User: A tyrosine on one of the target's helices marks this site, alongside an arginine and a stretch of nonpolar side chains. The target is a RelE/ParE family toxin from a type II toxin-antitoxin system of Burkholderiales, and the binder is a nanobody.

Target sequence: MHTSGPHITTLKRLPRFERDYKSLSSKLQQAVAAAVADLMKHPIPNSRRLHSLRGHRNPKIFTIDVMSNHAYKISFEIDGETAILRRVATHKHIDDAP

Starting nanobody: EVQLQASGGGFVQPGGSLRLSCAASGATFSSYAMGWFRQAPGKEREFVSAIGPGDSGTHYYADSVKGRFTISRDNSKNTVYLQMNSLRAEDTATYYCAWGFLVFSPDNVDYWGQGTQVTVSS

How do the two meet?

Model: The structures here are computer models, and every effect on binding is predicted from them rather than measured. Numbering runs sequentially along each chain, without an antibody scheme.

That tyrosine is target Tyr21, which meets the binder's Ser31 and Tyr32 in CDR1 and Phe101 in CDR3. Binder Pro53 in CDR2, Tyr60 in the framework, and Leu102 and Phe104 in CDR3 lie along the target's helical surface from Gln30 to Met40. Binder Asn108 hydrogen-bonds to a target strand, and binder Asp110 forms a salt bridge with target Arg13.

User: Take that as the working design, the best so far, on which each candidate is built. Does Ser56 to Phe undermine what it already does well?

Model: No, it is predicted to keep pace. This CDR2 serine only grazes target Gln30, and so does phenylalanine, so the ring seems to find nothing to bury itself against. Ser56 stays.

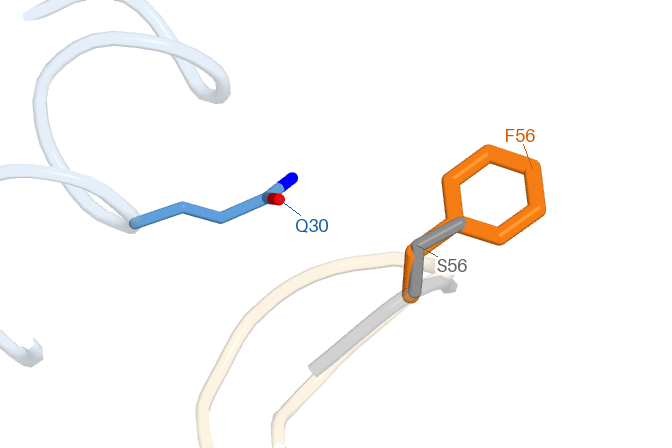
Binder Ser56 to Phe beside target Gln30, with the old side chain gray, the new one orange and the target blue. Dashes in these pictures mark polar contacts in a single prediction; the text counts only contacts that most of the models share.

User: Does Pro53 to Phe strengthen or weaken the complex?

Model: It weakens the predicted complex greatly. Proline rests against target Gln30 and Ala33, whereas the phenylalanine candidate cannot be placed reliably. A bulky ring may not fit where CDR2 meets the helix, and Pro53 is kept.

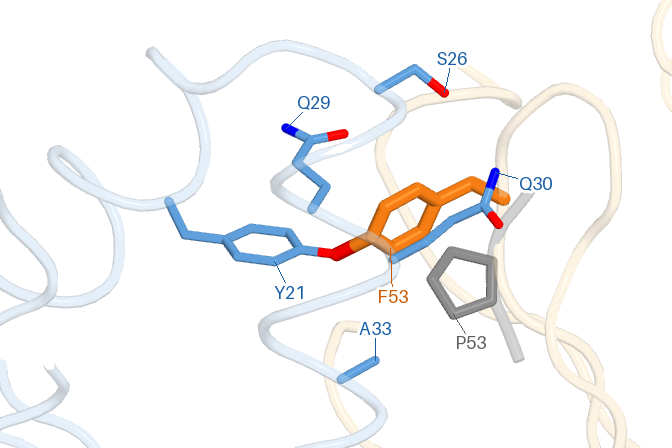
Binder Pro53 to Phe, with target Tyr21, Gln29, Gln30 and Ala33.

User: Is binding impaired by Tyr32 to Arg?

Model: Yes, predicted binding is impaired. The binder's tyrosine leans on target Tyr21, and with arginine the binding arrangement becomes uncertain. A flexible, charged chain is probably a poor substitute for that contact between aromatic residues, so Tyr32 remains.

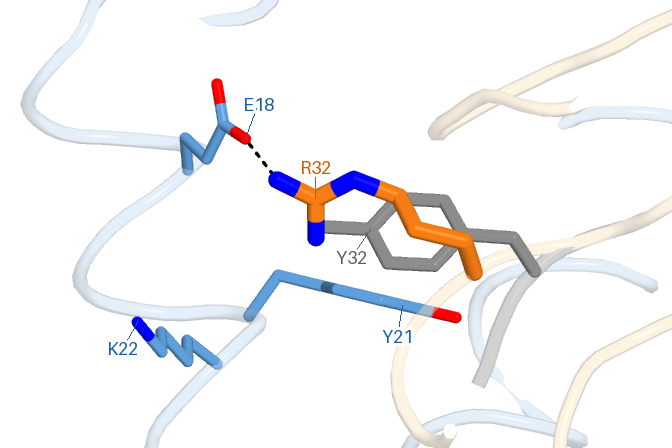
Binder Tyr32 to Arg, with target Glu18, Tyr21 and Lys22.

User: Does Asp107 to Arg weaken or strengthen binding?

Model: It strengthens predicted binding. The CDR3 aspartate hardly reaches target Thr10, while arginine lies against it and forms a hydrogen bond, plausibly thanks to its greater length. Binder Asn108 also gains a hydrogen bond to the backbone of target Thr9. Although binder Tyr60 loses contact with target Ala37, and binder Leu102 with target Val36, Arg107 enters the working design.

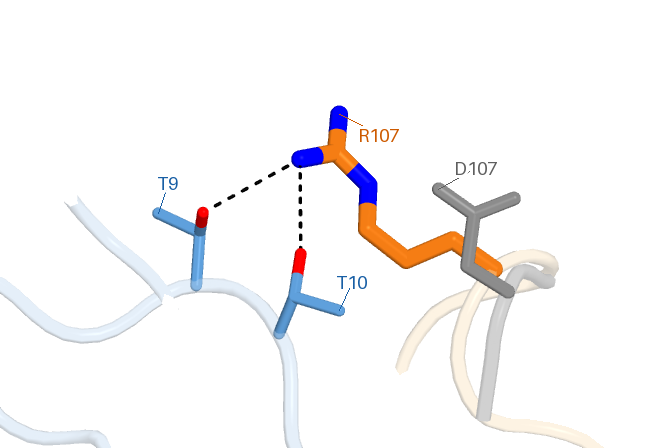
Binder Asp107 to Arg, with target Thr9 and Thr10.

User: Compare a Leu102 to Val candidate with the working design: which binds more tightly?

Model: The valine candidate, by prediction. Both side chains touch target Leu11 and Met40, so the contacts alone don't explain the gain. A shorter, branched side chain may settle more easily on this nonpolar patch. Val102 is carried forward.

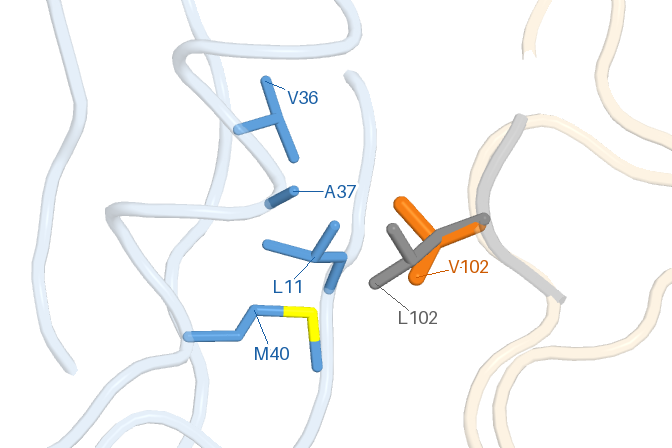
Binder Leu102 to Val, with target Leu11, Val36, Ala37 and Met40.

User: Does Phe104 to Leu hurt binding?

Model: No, predicted binding is essentially unchanged. Leucine covers target Ala37 as phenylalanine does, suggesting that this contact needs no aromatic ring. Binder Val102 picks up target Val36, and binder Arg107 picks up target Thr9, but with no clear advantage the working design keeps Phe104.

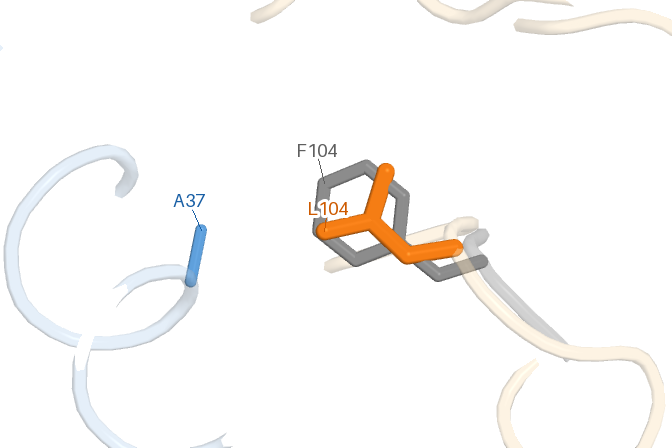
Binder Phe104 to Leu, with target Ala37.

User: Does Pro53 to Thr undermine the working design?

Model: Yes, it undermines predicted binding badly. Proline sits on target Ala33, whereas threonine leaves it and merely brushes target Tyr21, Gln29 and Gln30. Binder Phe104 also comes off target Ala37. Threonine is close to proline in size, so bulk is unlikely to be the whole story; proline's restriction of the backbone may hold CDR2 in shape. Pro53 stays.

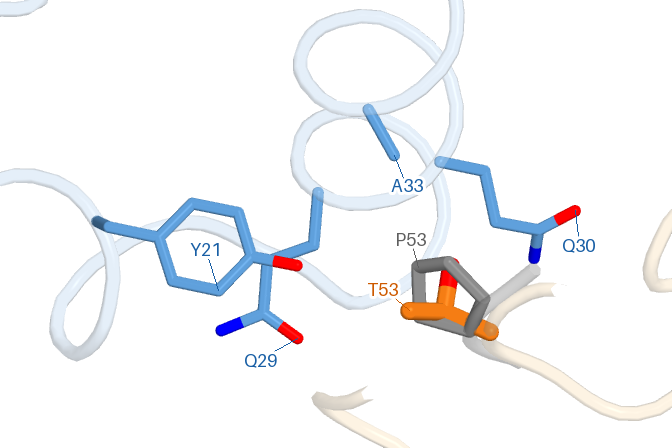
Binder Pro53 to Thr, with target Tyr21, Gln29, Gln30 and Ala33.

User: Is the complex stronger or weaker with Asn108 to Val?

Model: Weaker, as modelled. Asparagine hydrogen-bonds to the backbone of target Thr9 and Leu11, and valine trades those bonds for packing against target Thr10 and Met40. Binder Val102 gains target Val36 but loses target Leu11, and binder Tyr32 parts from target Tyr21. Exposed backbone probably needs a polar partner, which valine's side chain cannot be. Asn108 is retained.

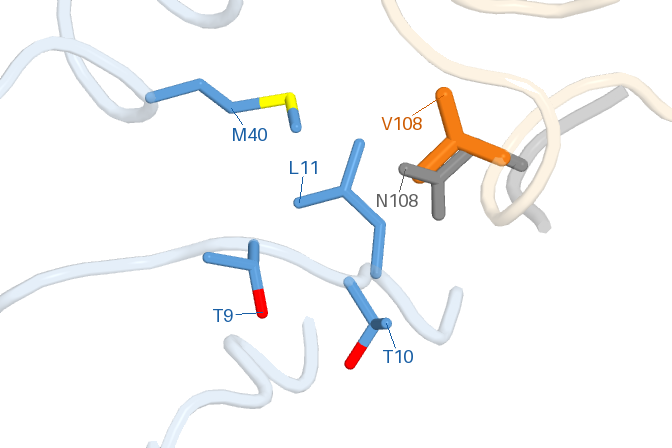
Binder Asn108 to Val, with target Thr9, Thr10, Leu11 and Met40.

User: Is binding impaired by Phe101 to Glu?

Model: Yes, it is predicted to be severely impaired. Phenylalanine occupies a pocket formed by target Arg13, Phe17, Tyr21, Val36 and Leu85, and the glutamate candidate has no dependable placement. Burying a charge among mostly nonpolar groups is likely too costly, even with an arginine nearby. The replacement is dropped.

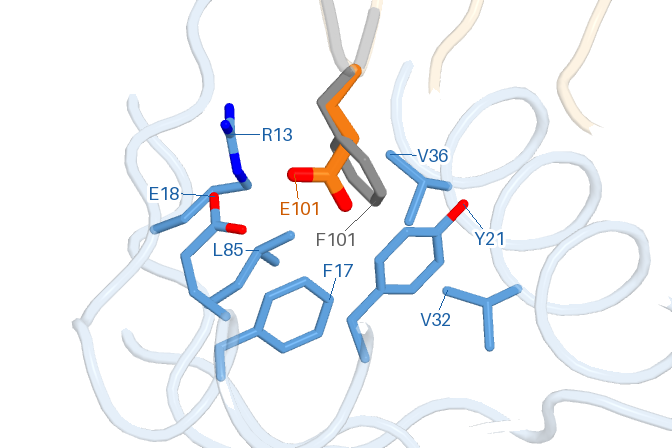
Binder Phe101 to Glu, laid onto the earlier design's pose, with target Arg13, Phe17, Tyr21, Val36 and Leu85.

User: Does Asp55 to Tyr weaken or strengthen binding?

Model: It weakens computed binding. Either residue at this CDR2 position only skims target Gln30, so the local contacts offer no explanation. Binder Tyr32 does lose its contact with target Tyr21, which may point to an indirect effect. Asp55 stays.

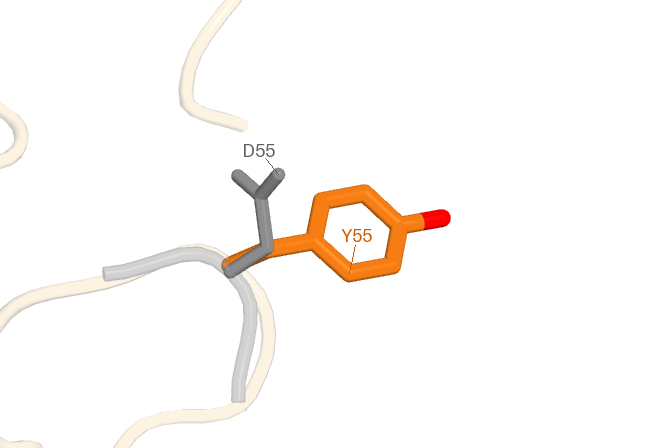
Binder Asp55 to Tyr, with no target residue near enough to be drawn.

User: Which binds more tightly, a Pro53 to Tyr candidate or the working design?

Model: The working design, by a wide predicted margin. Proline's contact with target Ala33 gives way to a complex too uncertain to interpret. As with phenylalanine, the likely trouble is added bulk together with the loss of proline's rigidity. Proline is kept.

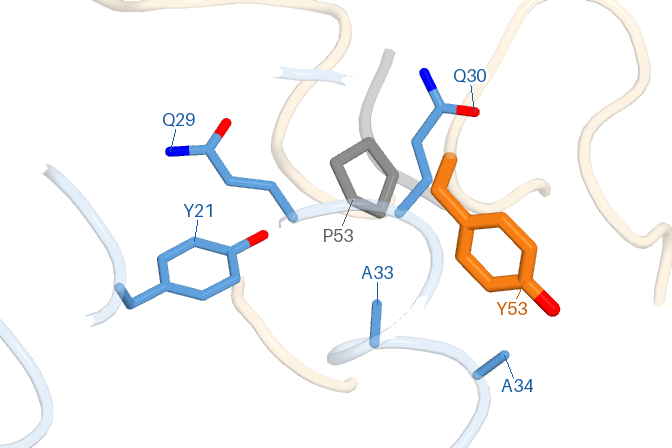
Binder Pro53 to Tyr, with target Tyr21, Gln29, Gln30, Ala33 and Ala34.

User: Does Phe101 to Tyr hurt binding?

Model: Yes, it hurts predicted binding a great deal. Tyrosine still meets target Arg13, Phe17 and Tyr21, and it touches and hydrogen-bonds to target Glu18, but it loses target Val36 and Leu85. New contacts from binder Pro53 to target Gln30 and from binder Val102 to target Val36 don't compensate. The hydroxyl may draw the ring away from the nonpolar part of the pocket, costing more than its hydrogen bond returns. The working design is unchanged.

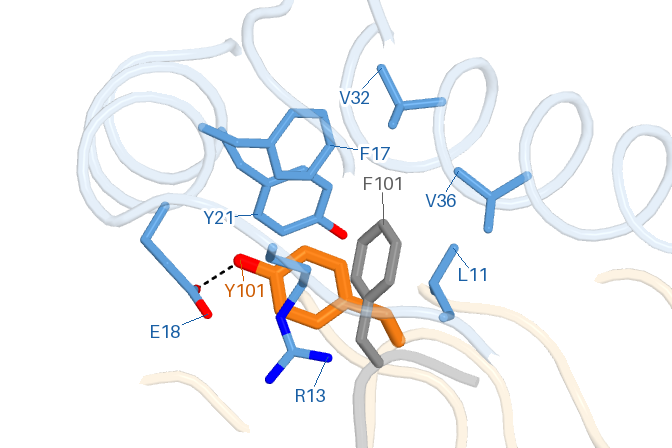
Binder Phe101 to Tyr, with target Arg13, Phe17, Glu18, Tyr21 and Val36.

User: Does Ser31 to Thr undermine the existing interface?

Model: Yes, the prediction is that it does. Both residues hydrogen-bond through their backbone to target Tyr21, but serine's hydrogen bond to target Gln29 becomes a simple contact, and binder Tyr32 slips off target Tyr21. The extra methyl group may keep the hydroxyl from lining up with its partner. Ser31 remains.

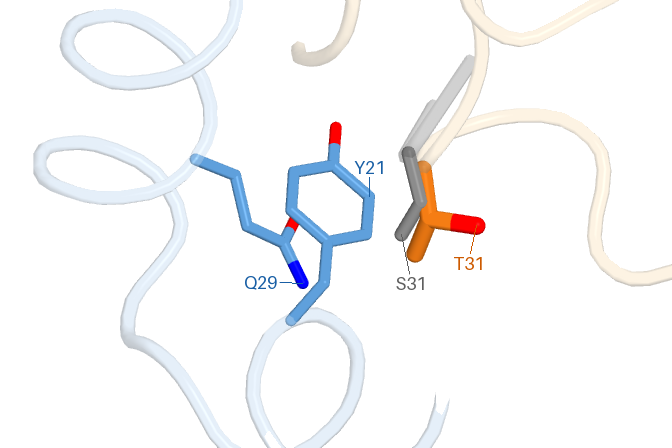
Binder Ser31 to Thr, with target Tyr21 and Gln29.

User: Does Phe101 to Leu strengthen or weaken the complex?

Model: It strengthens the modelled complex. Leucine keeps target Arg13, Phe17, Tyr21 and Val36, giving up Leu85 and adding Ala33. Next door, binder Val102 gains target Val36 and Ala37. A smaller side chain that is still entirely nonpolar may let CDR3 sit closer to the helix. Leu101 joins Val102 and Arg107 in the working design.

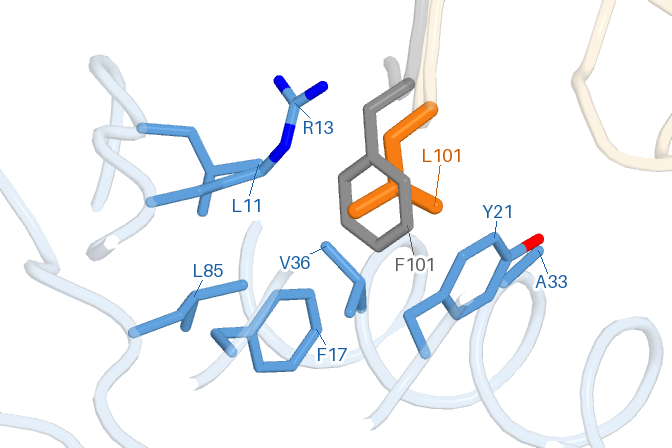
Binder Phe101 to Leu, with target Arg13, Phe17, Tyr21, Ala33, Val36 and Leu85.

User: Is binding impaired by Leu101 to Asp?

Model: Yes, predicted binding falls sharply. Leucine nestles among target Arg13, Phe17, Tyr21, Ala33 and Val36, while aspartate yields no trustworthy arrangement. The two have similar shapes, which points to charge as the problem, as with glutamate. Leu101 stays.

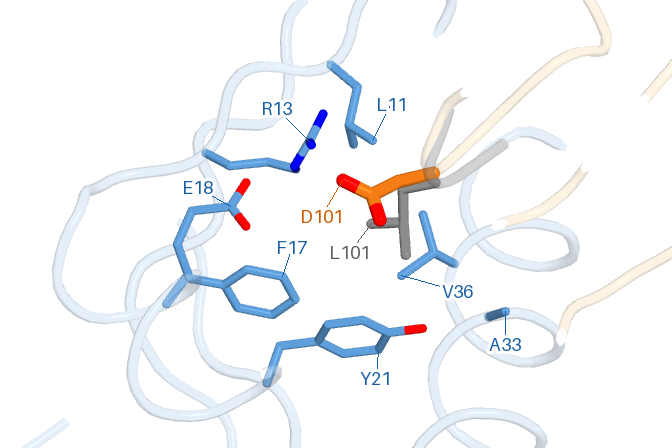
Binder Leu101 to Asp, laid onto the earlier design's pose, with target Arg13, Phe17, Tyr21, Ala33 and Val36.

User: Does Ser31 to Asn weaken or strengthen binding?

Model: It is expected to weaken binding greatly. The backbone hydrogen bond to target Tyr21 survives, but asparagine, like threonine, rests against target Gln29 without serine's hydrogen bond. The spot seems to suit a very small polar residue, though the contacts don't explain why this loss is so large. Serine is retained.

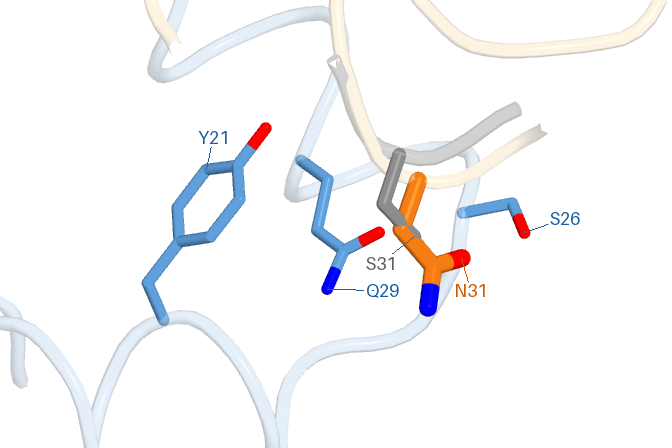
Binder Ser31 to Asn, with target Tyr21, Ser26 and Gln29.

User: Set Pro53 to Gly against the working design: which binds more tightly?

Model: The working design is predicted to bind far more tightly. Glycine makes a backbone hydrogen bond to target Gln30 but gives up proline's contact with target Ala33. It cannot be too bulky, which supports the idea that proline supplies both a snug fit and a stiff loop. Pro53 stays.

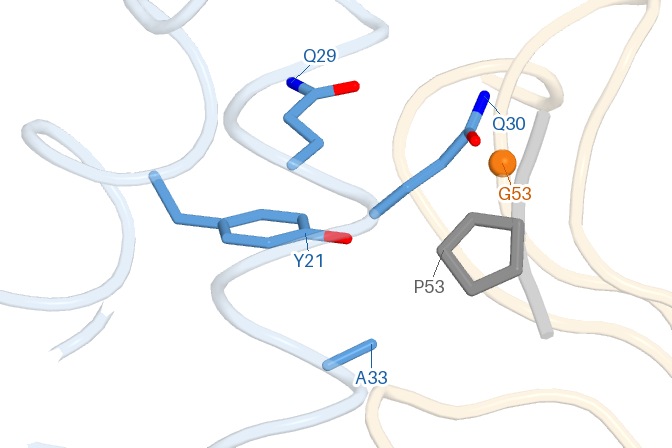
Binder Pro53 to Gly, with target Tyr21, Gln29, Gln30 and Ala33.

User: With Leu101 now in the binder, does Phe104 to Leu hurt binding?

Model: No, it helps predicted binding. Phenylalanine lies against target Ala37 and leucine only grazes it, while binder Asn108 gains a contact with target Leu11. The benefit may therefore come from how the rest of CDR3 settles. The same replacement is about neutral alongside binder Phe101, so its value appears to depend on its neighbours. Leu104 is adopted.

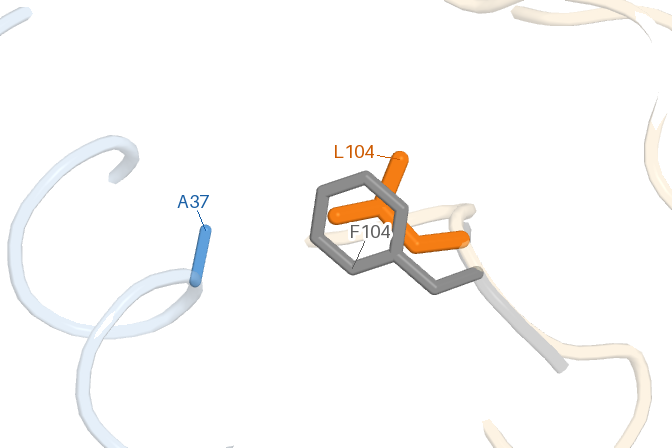
Binder Phe104 to Leu, with target Ala37.

User: Which design ranks best overall?

Model: The one combining Phe101 to Leu, Leu102 to Val, Phe104 to Leu and Asp107 to Arg, all in CDR3. It is predicted to bind far better than the starting nanobody, and its interface is modelled with confidence.

Its sequence: EVQLQASGGGFVQPGGSLRLSCAASGATFSSYAMGWFRQAPGKEREFVSAIGPGDSGTHYYADSVKGRFTISRDNSKNTVYLQMNSLRAEDTATYYCAWGLVVLSPRNVDYWGQGTQVTVSS

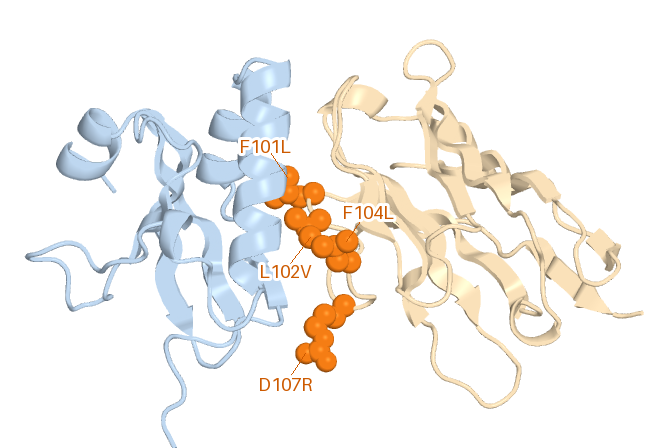
The whole final complex, with the target pale blue, the binder pale orange and the side chains that differ from the start as orange spheres.

User: What does this target want from a binder?

Model: The predictions favor modestly sized nonpolar side chains in CDR3: Leu101 in the pocket lined by target Arg13, Phe17, Tyr21, Ala33 and Val36, Val102 against target Val36, Ala37 and Met40, and, in their company, Leu104. Beside these they favor polar partners, with binder Arg107 reaching target Thr9 and Thr10, and binder Asn108 bonding to the backbone of target Thr9 and Leu11. Binder Asp110 keeps its salt bridge with target Arg13, though no candidate tests it.

In the other loops, they favor a small Ser31 bonding to target Tyr21 and Gln29, an aromatic Tyr32 meeting target Tyr21 and Glu18, and a compact, rigid Pro53 on target Ala33. On the binder, they argue against a negative charge or a tyrosine at position 101, a larger residue at 31, arginine at 32, giving up the proline at 53 or the amide at 108, and adding aromatic rings at 55 or 56, where they find almost nothing to touch.